# Nanobody design against a DUF971 domain-containing protein

The target is a DUF971 domain-containing protein from Chloroflexota.

Target sequence: MGHKPTGIKANRSARTLTITWDDGHISEYSFAGLRAICPCVECKGGHENMGTPADPRLVREAHNPDLNLQQIQQVGGYAIQFMWSDGHWAGIYTWEYLRQACPCEVCATDD

Starting nanobody, numbered sequentially along the chain: QVQLQESGGGLVQAGGSLRLSCTTSGFTSNYTIISWFRQAPGEEREFVGAINWRGNYTDYADSVKGRFTISRDNAKNTFYLQMNSLKTEDTAVYYCAAVDFYIGGRPTESDFDYWGQGTQVTVSS

This is the structural model for those sequences.
């Protein structure tokens, strides 16, 4: 069963994105982490890697202090797209992808 | 740097009107939400209303619907709270608050990352 967000907010000062899910769970992603797990074909390293799940360790460990978020765009009812300050925008992050990549200690230890 | 500053508070008789201003800087997103909250002495801070950056979404607490209107200026750097038909129970410190990017239902107080200093509104009988 997939979860749906009930709220999404970004804070450009803290450089984080926070998703509140329909089960009450709250996920917080650094912008660096989101950029590191970009699901587009270029960032996945080829078509054979498309659809692979994100590694939550990349979300926790990513370091990219100059990266900021310029815009967010909803994609239908199933995903979001980010425009990053480095010019990258091709990734379509589904809710399933984002929830699977949640970096919080509870999600990491309960895998 | 993101900044918010309220102005326009003061003393007004019941039944009167007052317009508060919230001057903003550093916001650039169509997903920005600007909101007004108020806090009476001894009470918790309560939601008054919200507007998005475009001005095409507004939301109001039931207690103020039909009396208060949130709007923005053409330059997009100042947001207003027009308060009509004021009642003594509207007496409070009024705060402007903002969240940079927000998608969802009505935001709660904890969703707002930026807050002004507040402006006092006193409604006398």

Nothing here rests on measurement: all structures and outcomes are computed predictions.

## Step 1: Y31G/G104E

By the model's reckoning, Y31G/G104E is a far weaker binder than the starting design, which remains the current lead. Beforehand, Y31 in CDR1 only grazes target I72, Q73 and Q74, and G104 in CDR3 lies lightly against target T6 and G7. The variant cannot be placed reliably on the target. Glutamate may crowd a spot suited to glycine, or a new glycine may loosen CDR1, but the effects cannot be separated.

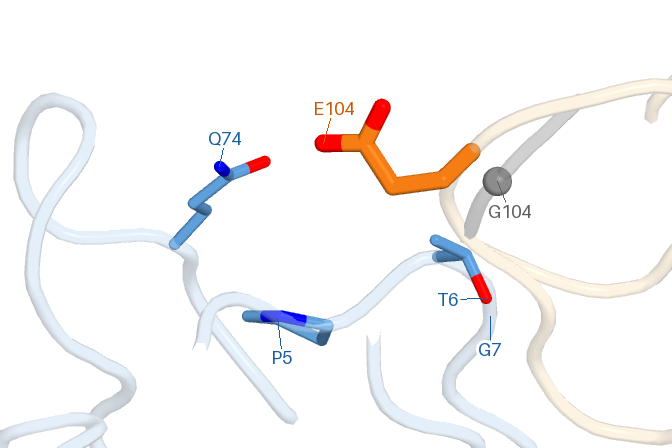
G104E beside target P5, T6, G7 and Q74, with the old side chain in gray, the new one in orange and target residues in blue. Only one of the repeated predictions is pictured each time, with dashes for its possible hydrogen bonds; the discussion ignores those that don't recur across predictions.

## Step 2: Y31K

If Y31K is made, predicted binding is about the same, and the substitution is not kept. The tyrosine's faint contact with target I72, Q73 and Q74 becomes a faint lysine contact with I72 alone. Elsewhere, the backbone of binder S110 gains a hydrogen bond to target K9. The aromatic ring at position 31 appears dispensable in this design.

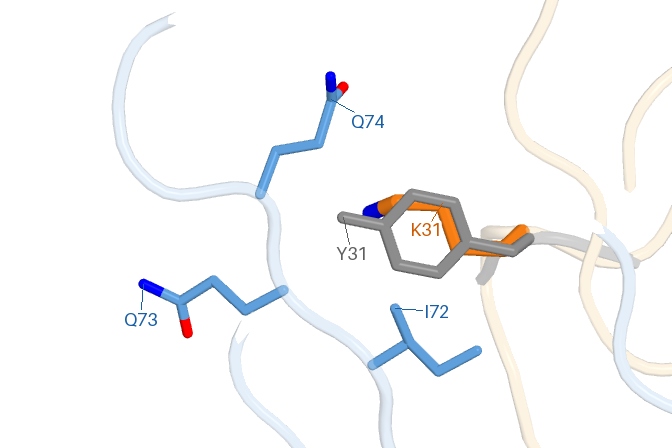
Y31K with target I72, Q73 and Q74.

## Step 3: D100Y/D113E

When D100Y/D113E is introduced, the modelled complex is weaker, so the current lead stands. Both CDR3 aspartates form salt bridges in the lead: D100 with target R12, against which it also packs, and D113 with target K9 while resting on target N11. No dependable pose emerges for the variant. Tyrosine removes one negative charge and glutamate holds the other farther from the backbone, so either could upset a charge pair.

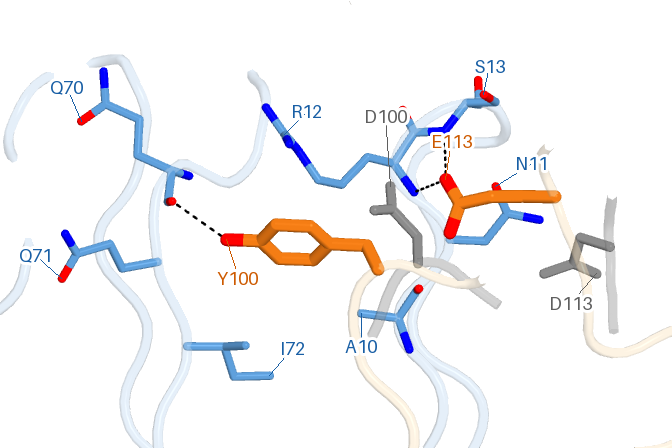
D100Y/D113E with target A10, N11, R12, S13, Q70, Q71 and I72.

## Step 4: F101I/S110R

In silico, F101I/S110R should raise affinity, and this variant becomes the current lead. In CDR3, I101 keeps the phenylalanine's backbone hydrogen bond with target A10 and its packing against A10 and R12, but gives up target Q71 and I72. Where S110 only brushed target K9, the longer R110 reaches target I26.

Binder Y102 now also packs against target G7, and binder I103 against target I72, while the backbone of binder G26 loses its hydrogen bond to target R12. A smaller residue at 101 may let the loop settle along the target strand, and arginine may add useful surface, but neither can be credited alone.

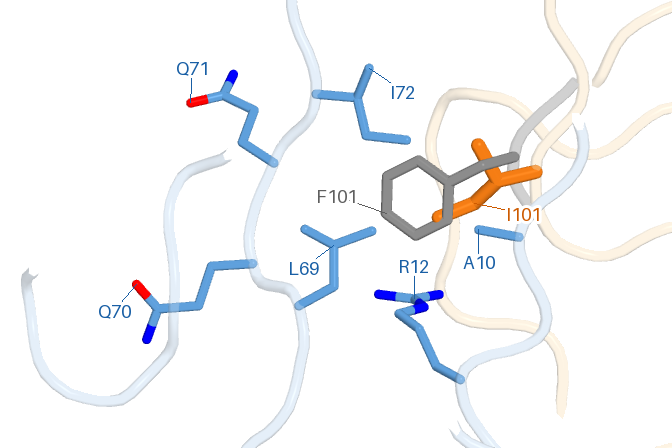
F101I with target A10, R12, L69, Q70, Q71 and I72.

## Step 5: Y102R/R110E

The model rates Y102R/R110E a far weaker binder than the current lead, and it is dropped. In the lead, Y102 lies across target strand residues G7, I8 and K9, and R110 rests on target I26. The variant's position on the target is uncertain. Arginine at 102 trades a flat ring for a positive charge near target K9, a plausible penalty, although the charge reversal at 110 may also contribute.

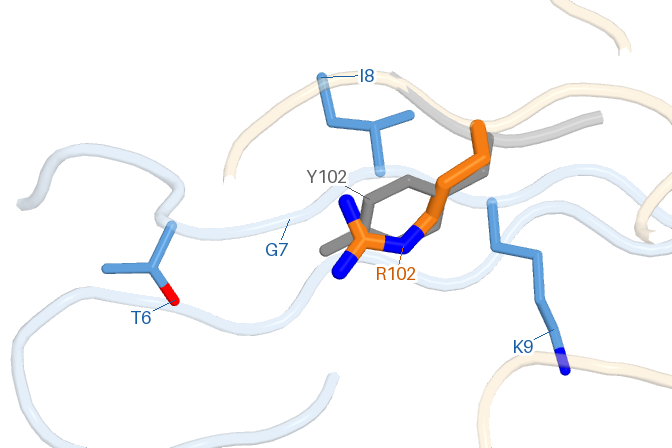
Y102R with target T6, G7, I8 and K9.

## Step 6: G104R/D113F

If G104R/D113F is made, binding is expected to be much poorer, and the lead is unchanged. Before the substitutions, G104 skims target T6 and G7, while D113 makes a salt bridge with target K9 and a hydrogen bond to target N11. Afterwards, no convincing binding arrangement is found. Phenylalanine can supply neither polar interaction, and arginine adds bulk where there was no side chain, so either could be responsible.

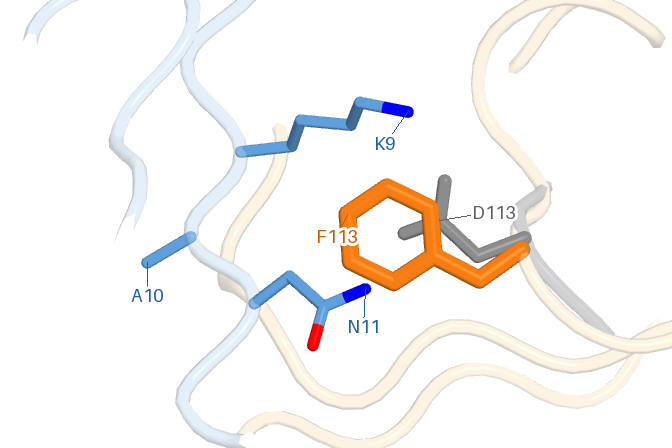
D113F with target K9, A10 and N11, the variant laid onto the earlier design's pose.

## Step 7: W53R

When W53R is introduced, the predicted complex is tighter, and the substitution joins the current lead. Neither tryptophan nor arginine at this CDR2 position holds a lasting contact with the target, though binder Y31 now packs against target I72. The contacts offer no direct explanation; an indirect effect on the neighbouring loops is possible.

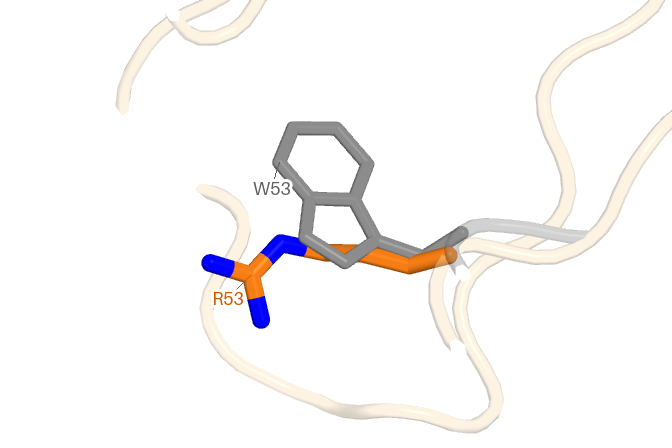
W53R, with no target residue near enough to be drawn.

## Step 8: I101L

In silico, I101L should lower affinity sharply, so isoleucine stays. Leucine retains the backbone hydrogen bond with target A10 and the packing against A10 and R12, and even reaches target L69. However, binder D100 next door loses its hydrogen bond to the backbone of target R12. Leucine branches farther from the main chain than isoleucine, and that shape may shift the loop enough to outweigh the extra hydrophobic contact.

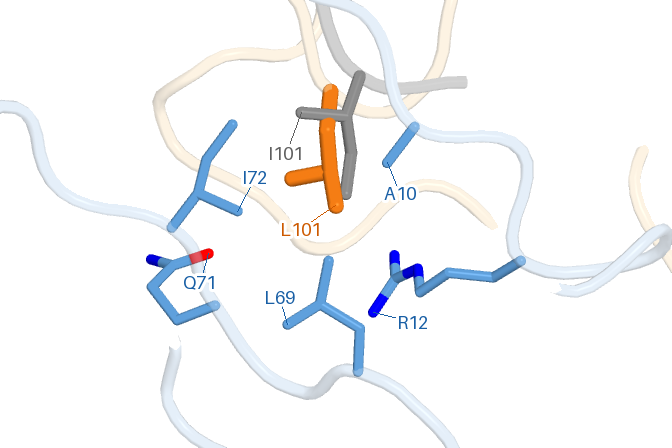
I101L with target A10, R12, L69, Q71 and I72.

## Step 9: D100T

By the model's reckoning, D100T is a far weaker binder than the current lead and is discarded. D100 holds target R12 through both a salt bridge and a hydrogen bond to its backbone. With threonine, the nanobody has no well-defined placement. This substitution isolates position 100 and suggests that a small, neutral polar side chain cannot stand in for the carboxylate.

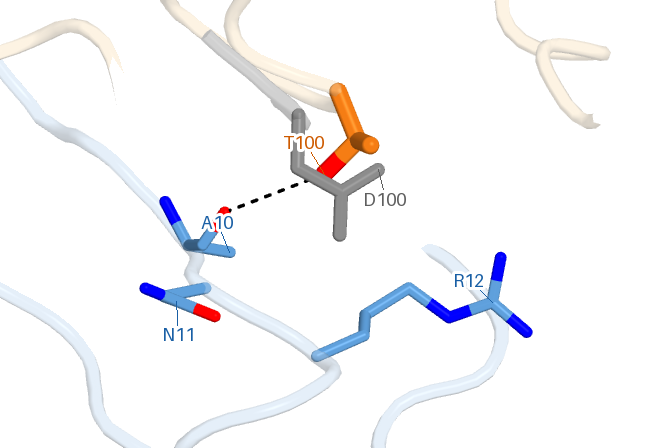
D100T with target A10, N11 and R12.

## Step 10: Y31R/D100I

With Y31R/D100I, binding is predicted to be much poorer, and neither substitution is kept. In the lead, Y31 rests against target I72 and D100 pairs with target R12; the variant's contacts are too uncertain to read. Isoleucine offers the arginine no charge partner, which fits the result for D100T, but an added cost from Y31R cannot be excluded.

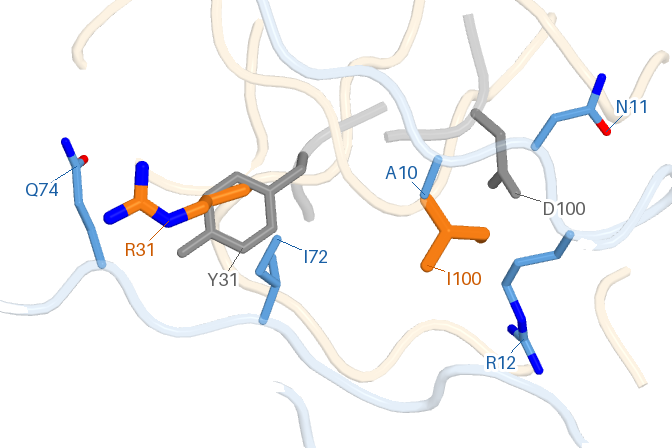
D100I and Y31R with target A10, N11, R12, I72 and Q74.

## Step 11: V99Q

When V99Q is introduced, the computed complex is much weaker, and valine is retained. Glutamine at this CDR3 position still packs against target K9 and adds a hydrogen bond to the backbone of target A10. Meanwhile, binder D100 loses its bond to the target R12 backbone, and binder Y102 comes away from target G7 and K9. The longer polar side chain seems to win its new bond at the expense of its neighbours' fit.

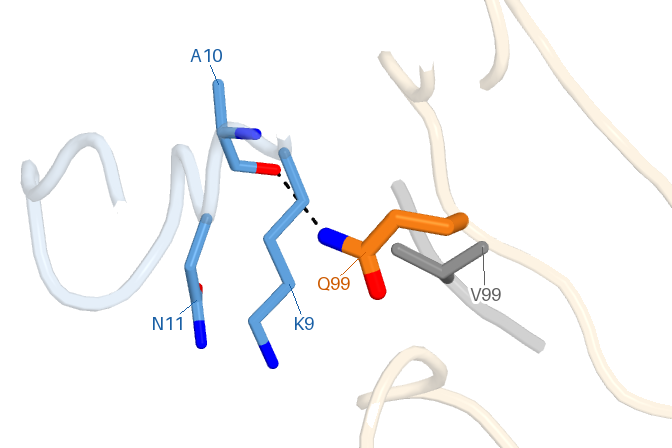
V99Q with target K9, A10 and N11.

## Step 12: Y102L

In silico, Y102L should lower affinity, and the current lead is kept. Tyrosine covers target G7 and K9, whereas leucine meets only K9. Also lost are the backbone pairing of binder G105 with target T6, and the contacts of binder T28 and I101 with target R12.

New contacts form from binder G26, I101 and D113 to target R12, I72 and N11, respectively, but apparently do not compensate. A broad ring probably covers the flat surface at a strand glycine better than a branched side chain does.

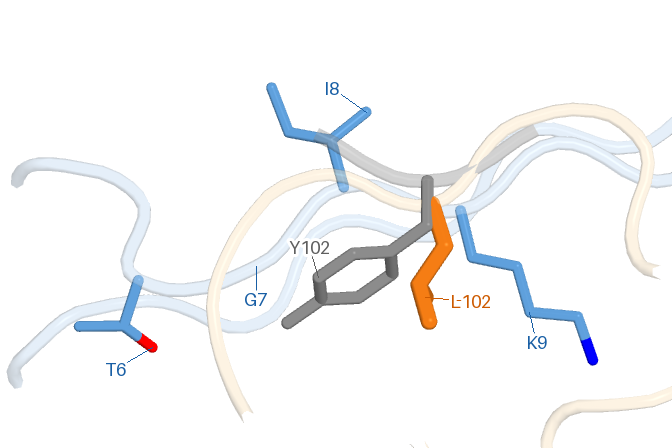
Y102L with target T6, G7, I8 and K9.

## Step 13: N30S/D111N

The model makes N30S/D111N a weaker binder than the current lead, so the pair is set aside. Position 30 in CDR1 has no persistent target contact with either residue. Position 111 in CDR3 keeps its backbone hydrogen bond to target K9. The contacts do not explain the loss, though removing a negative charge near that lysine or altering the shape of CDR1 could matter.

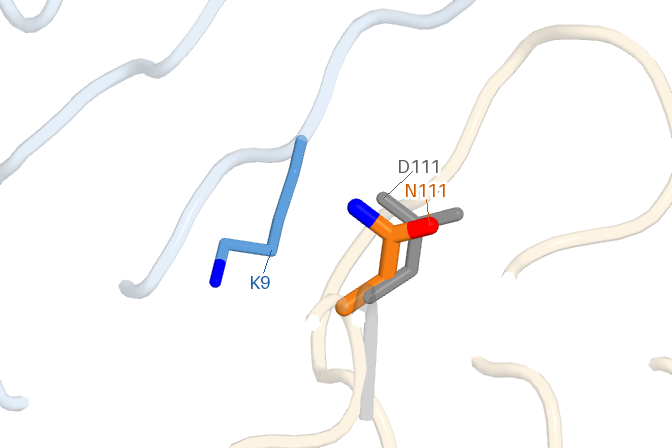
D111N with target K9.

## Step 14: Y102H

If Y102H is made, binding is expected to be far poorer, and tyrosine stays. The lead's packing against target G7 and K9 gives way to a complex with no reliable geometry. Histidine is aromatic but smaller and more polar. Taken with the milder loss for leucine, this suggests that position 102 needs a large nonpolar surface more than simply a ring.

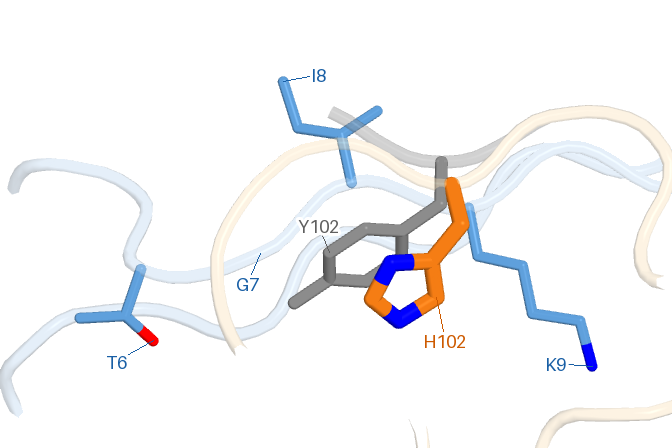
Y102H with target T6, G7, I8 and K9.

## Step 15: Y31K/D111L

When Y31K/D111L is introduced, the modelled complex is tighter, and both substitutions enter the current lead. K31 only grazes target I72, against which the tyrosine packed. L111 preserves the backbone hydrogen bond to target K9 and adds packing against K9 and target T20. Binder Y102 and R110 regain contact with target I8 and I26, respectively, while binder I103 leaves target Q74.

Leucine plausibly suits the lysine's hydrocarbon stem and the threonine's methyl group. The neutral result for Y31K in step 2 points toward D111L, but it comes from a different background, so the attribution is tentative.

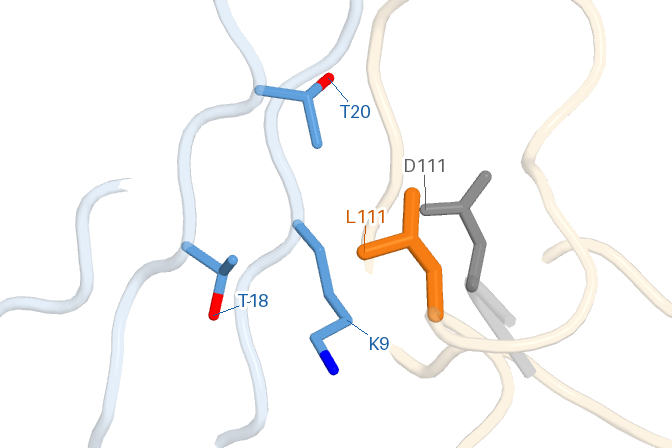
D111L with target K9, T18 and T20.

## Step 16: I103A/Y114H

In silico, I103A/Y114H should greatly lower affinity, and it is not carried forward. A103 keeps the backbone pairing with target I8 but loses the isoleucine's packing against target I72, which binder I101 now contacts. At the end of CDR3, Y114 packs against target N11 and hydrogen-bonds to it, whereas H114 hardly reaches it. Both side chains shrink and lose contacts, so either or both may account for the decline.

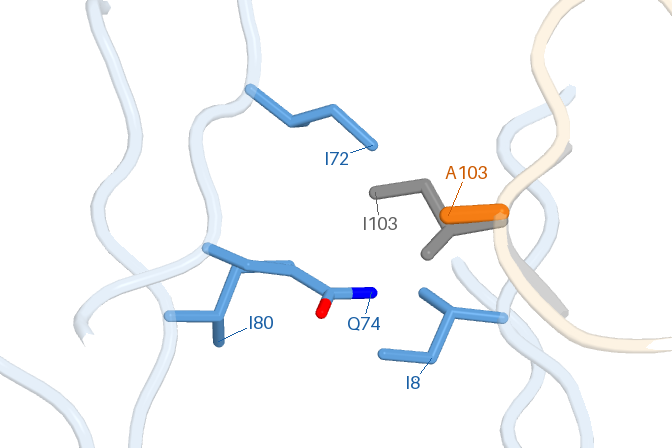
I103A with target I8, I72, Q74 and I80.

## Step 17: D100I/I101A

By the model's reckoning, D100I/I101A binds far more weakly than the current lead, which stands. In the lead, D100 pairs with target R12, and I101 packs against target A10 and R12 while bonding to the A10 backbone. The variant settles into no trustworthy pose. Losing the carboxylate may be enough, as with D100T, and alanine also removes most of the adjacent hydrophobic side chain.

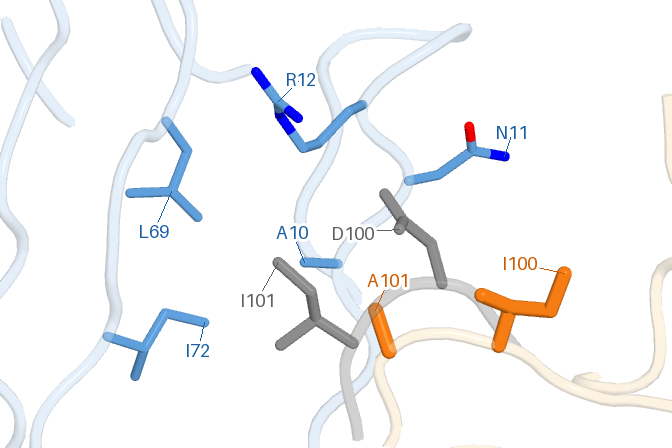
I101A and D100I with target A10, N11, R12, L69 and I72.

## Step 18: T28D

If T28D is made, predicted binding is comparable, and the current lead keeps threonine. In CDR1, a hydrogen bond to target R12 becomes a salt bridge, while binder D113 loses its packing against target K9. Because R12 already pairs with binder D100, a further acidic partner may add little.

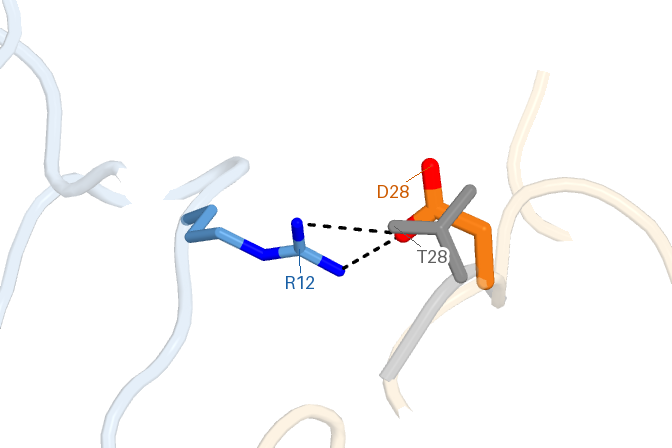
T28D with target R12.

## Final design

The best design overall is the lead from step 15, which carries Y31K/W53R/F101I/S110R/D111L. It is predicted to bind far better than the starting nanobody, and its interface is modelled with confidence.

Final sequence: QVQLQESGGGLVQAGGSLRLSCTTSGFTSNKTIISWFRQAPGEEREFVGAINRRGNYTDYADSVKGRFTISRDNAKNTFYLQMNSLKTEDTAVYYCAAVDIYIGGRPTERLFDYWGQGTQVTVSS

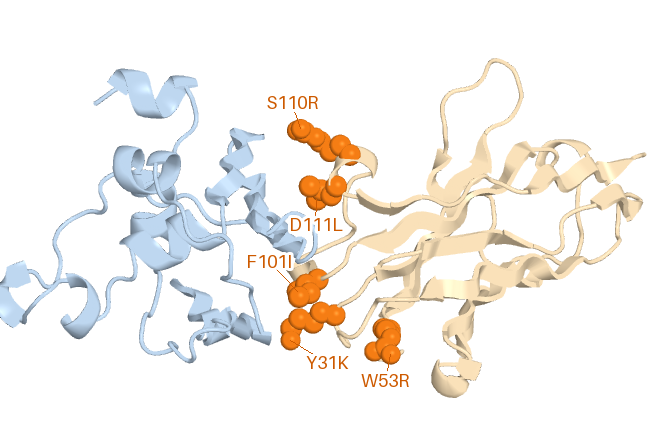
The final complex, with the target in pale blue, the binder in pale orange and side chains that differ from the start as orange spheres.

## What this target wants from a binder

The predictions favor a CDR3 that runs along the target strand from G7 to N11, with the backbones of binder I101 and I103 paired to target A10 and I8. Nonpolar side chains surround this pairing: compact V99 against target K9, I101 against target A10 and R12, the broad ring of Y102 over target G7 to K9, and I103 against target I72.

The favored polar partners are binder D100 for target R12, D113 for target K9 and N11, and Y114 for target N11. Binder position 28 can meet R12 with either threonine or aspartate. Binder R110 and L111 extend the packing to target I26 and T20, although each arrives alongside another substitution. Arginine is preferred to tryptophan at binder position 53 without steady target contact, and position 31 tolerates lysine.

The predictions argue most clearly against removing the charge at binder position 100, replacing Y102 with a smaller or more polar residue, and placing glutamine at 99 or leucine at 101. Large charged residues at 104, replacement of D113, and smaller residues at 103 and 114 also fare poorly, though only tested in pairs. In these models, an added contact is a poor trade when it disturbs the existing fit of CDR3.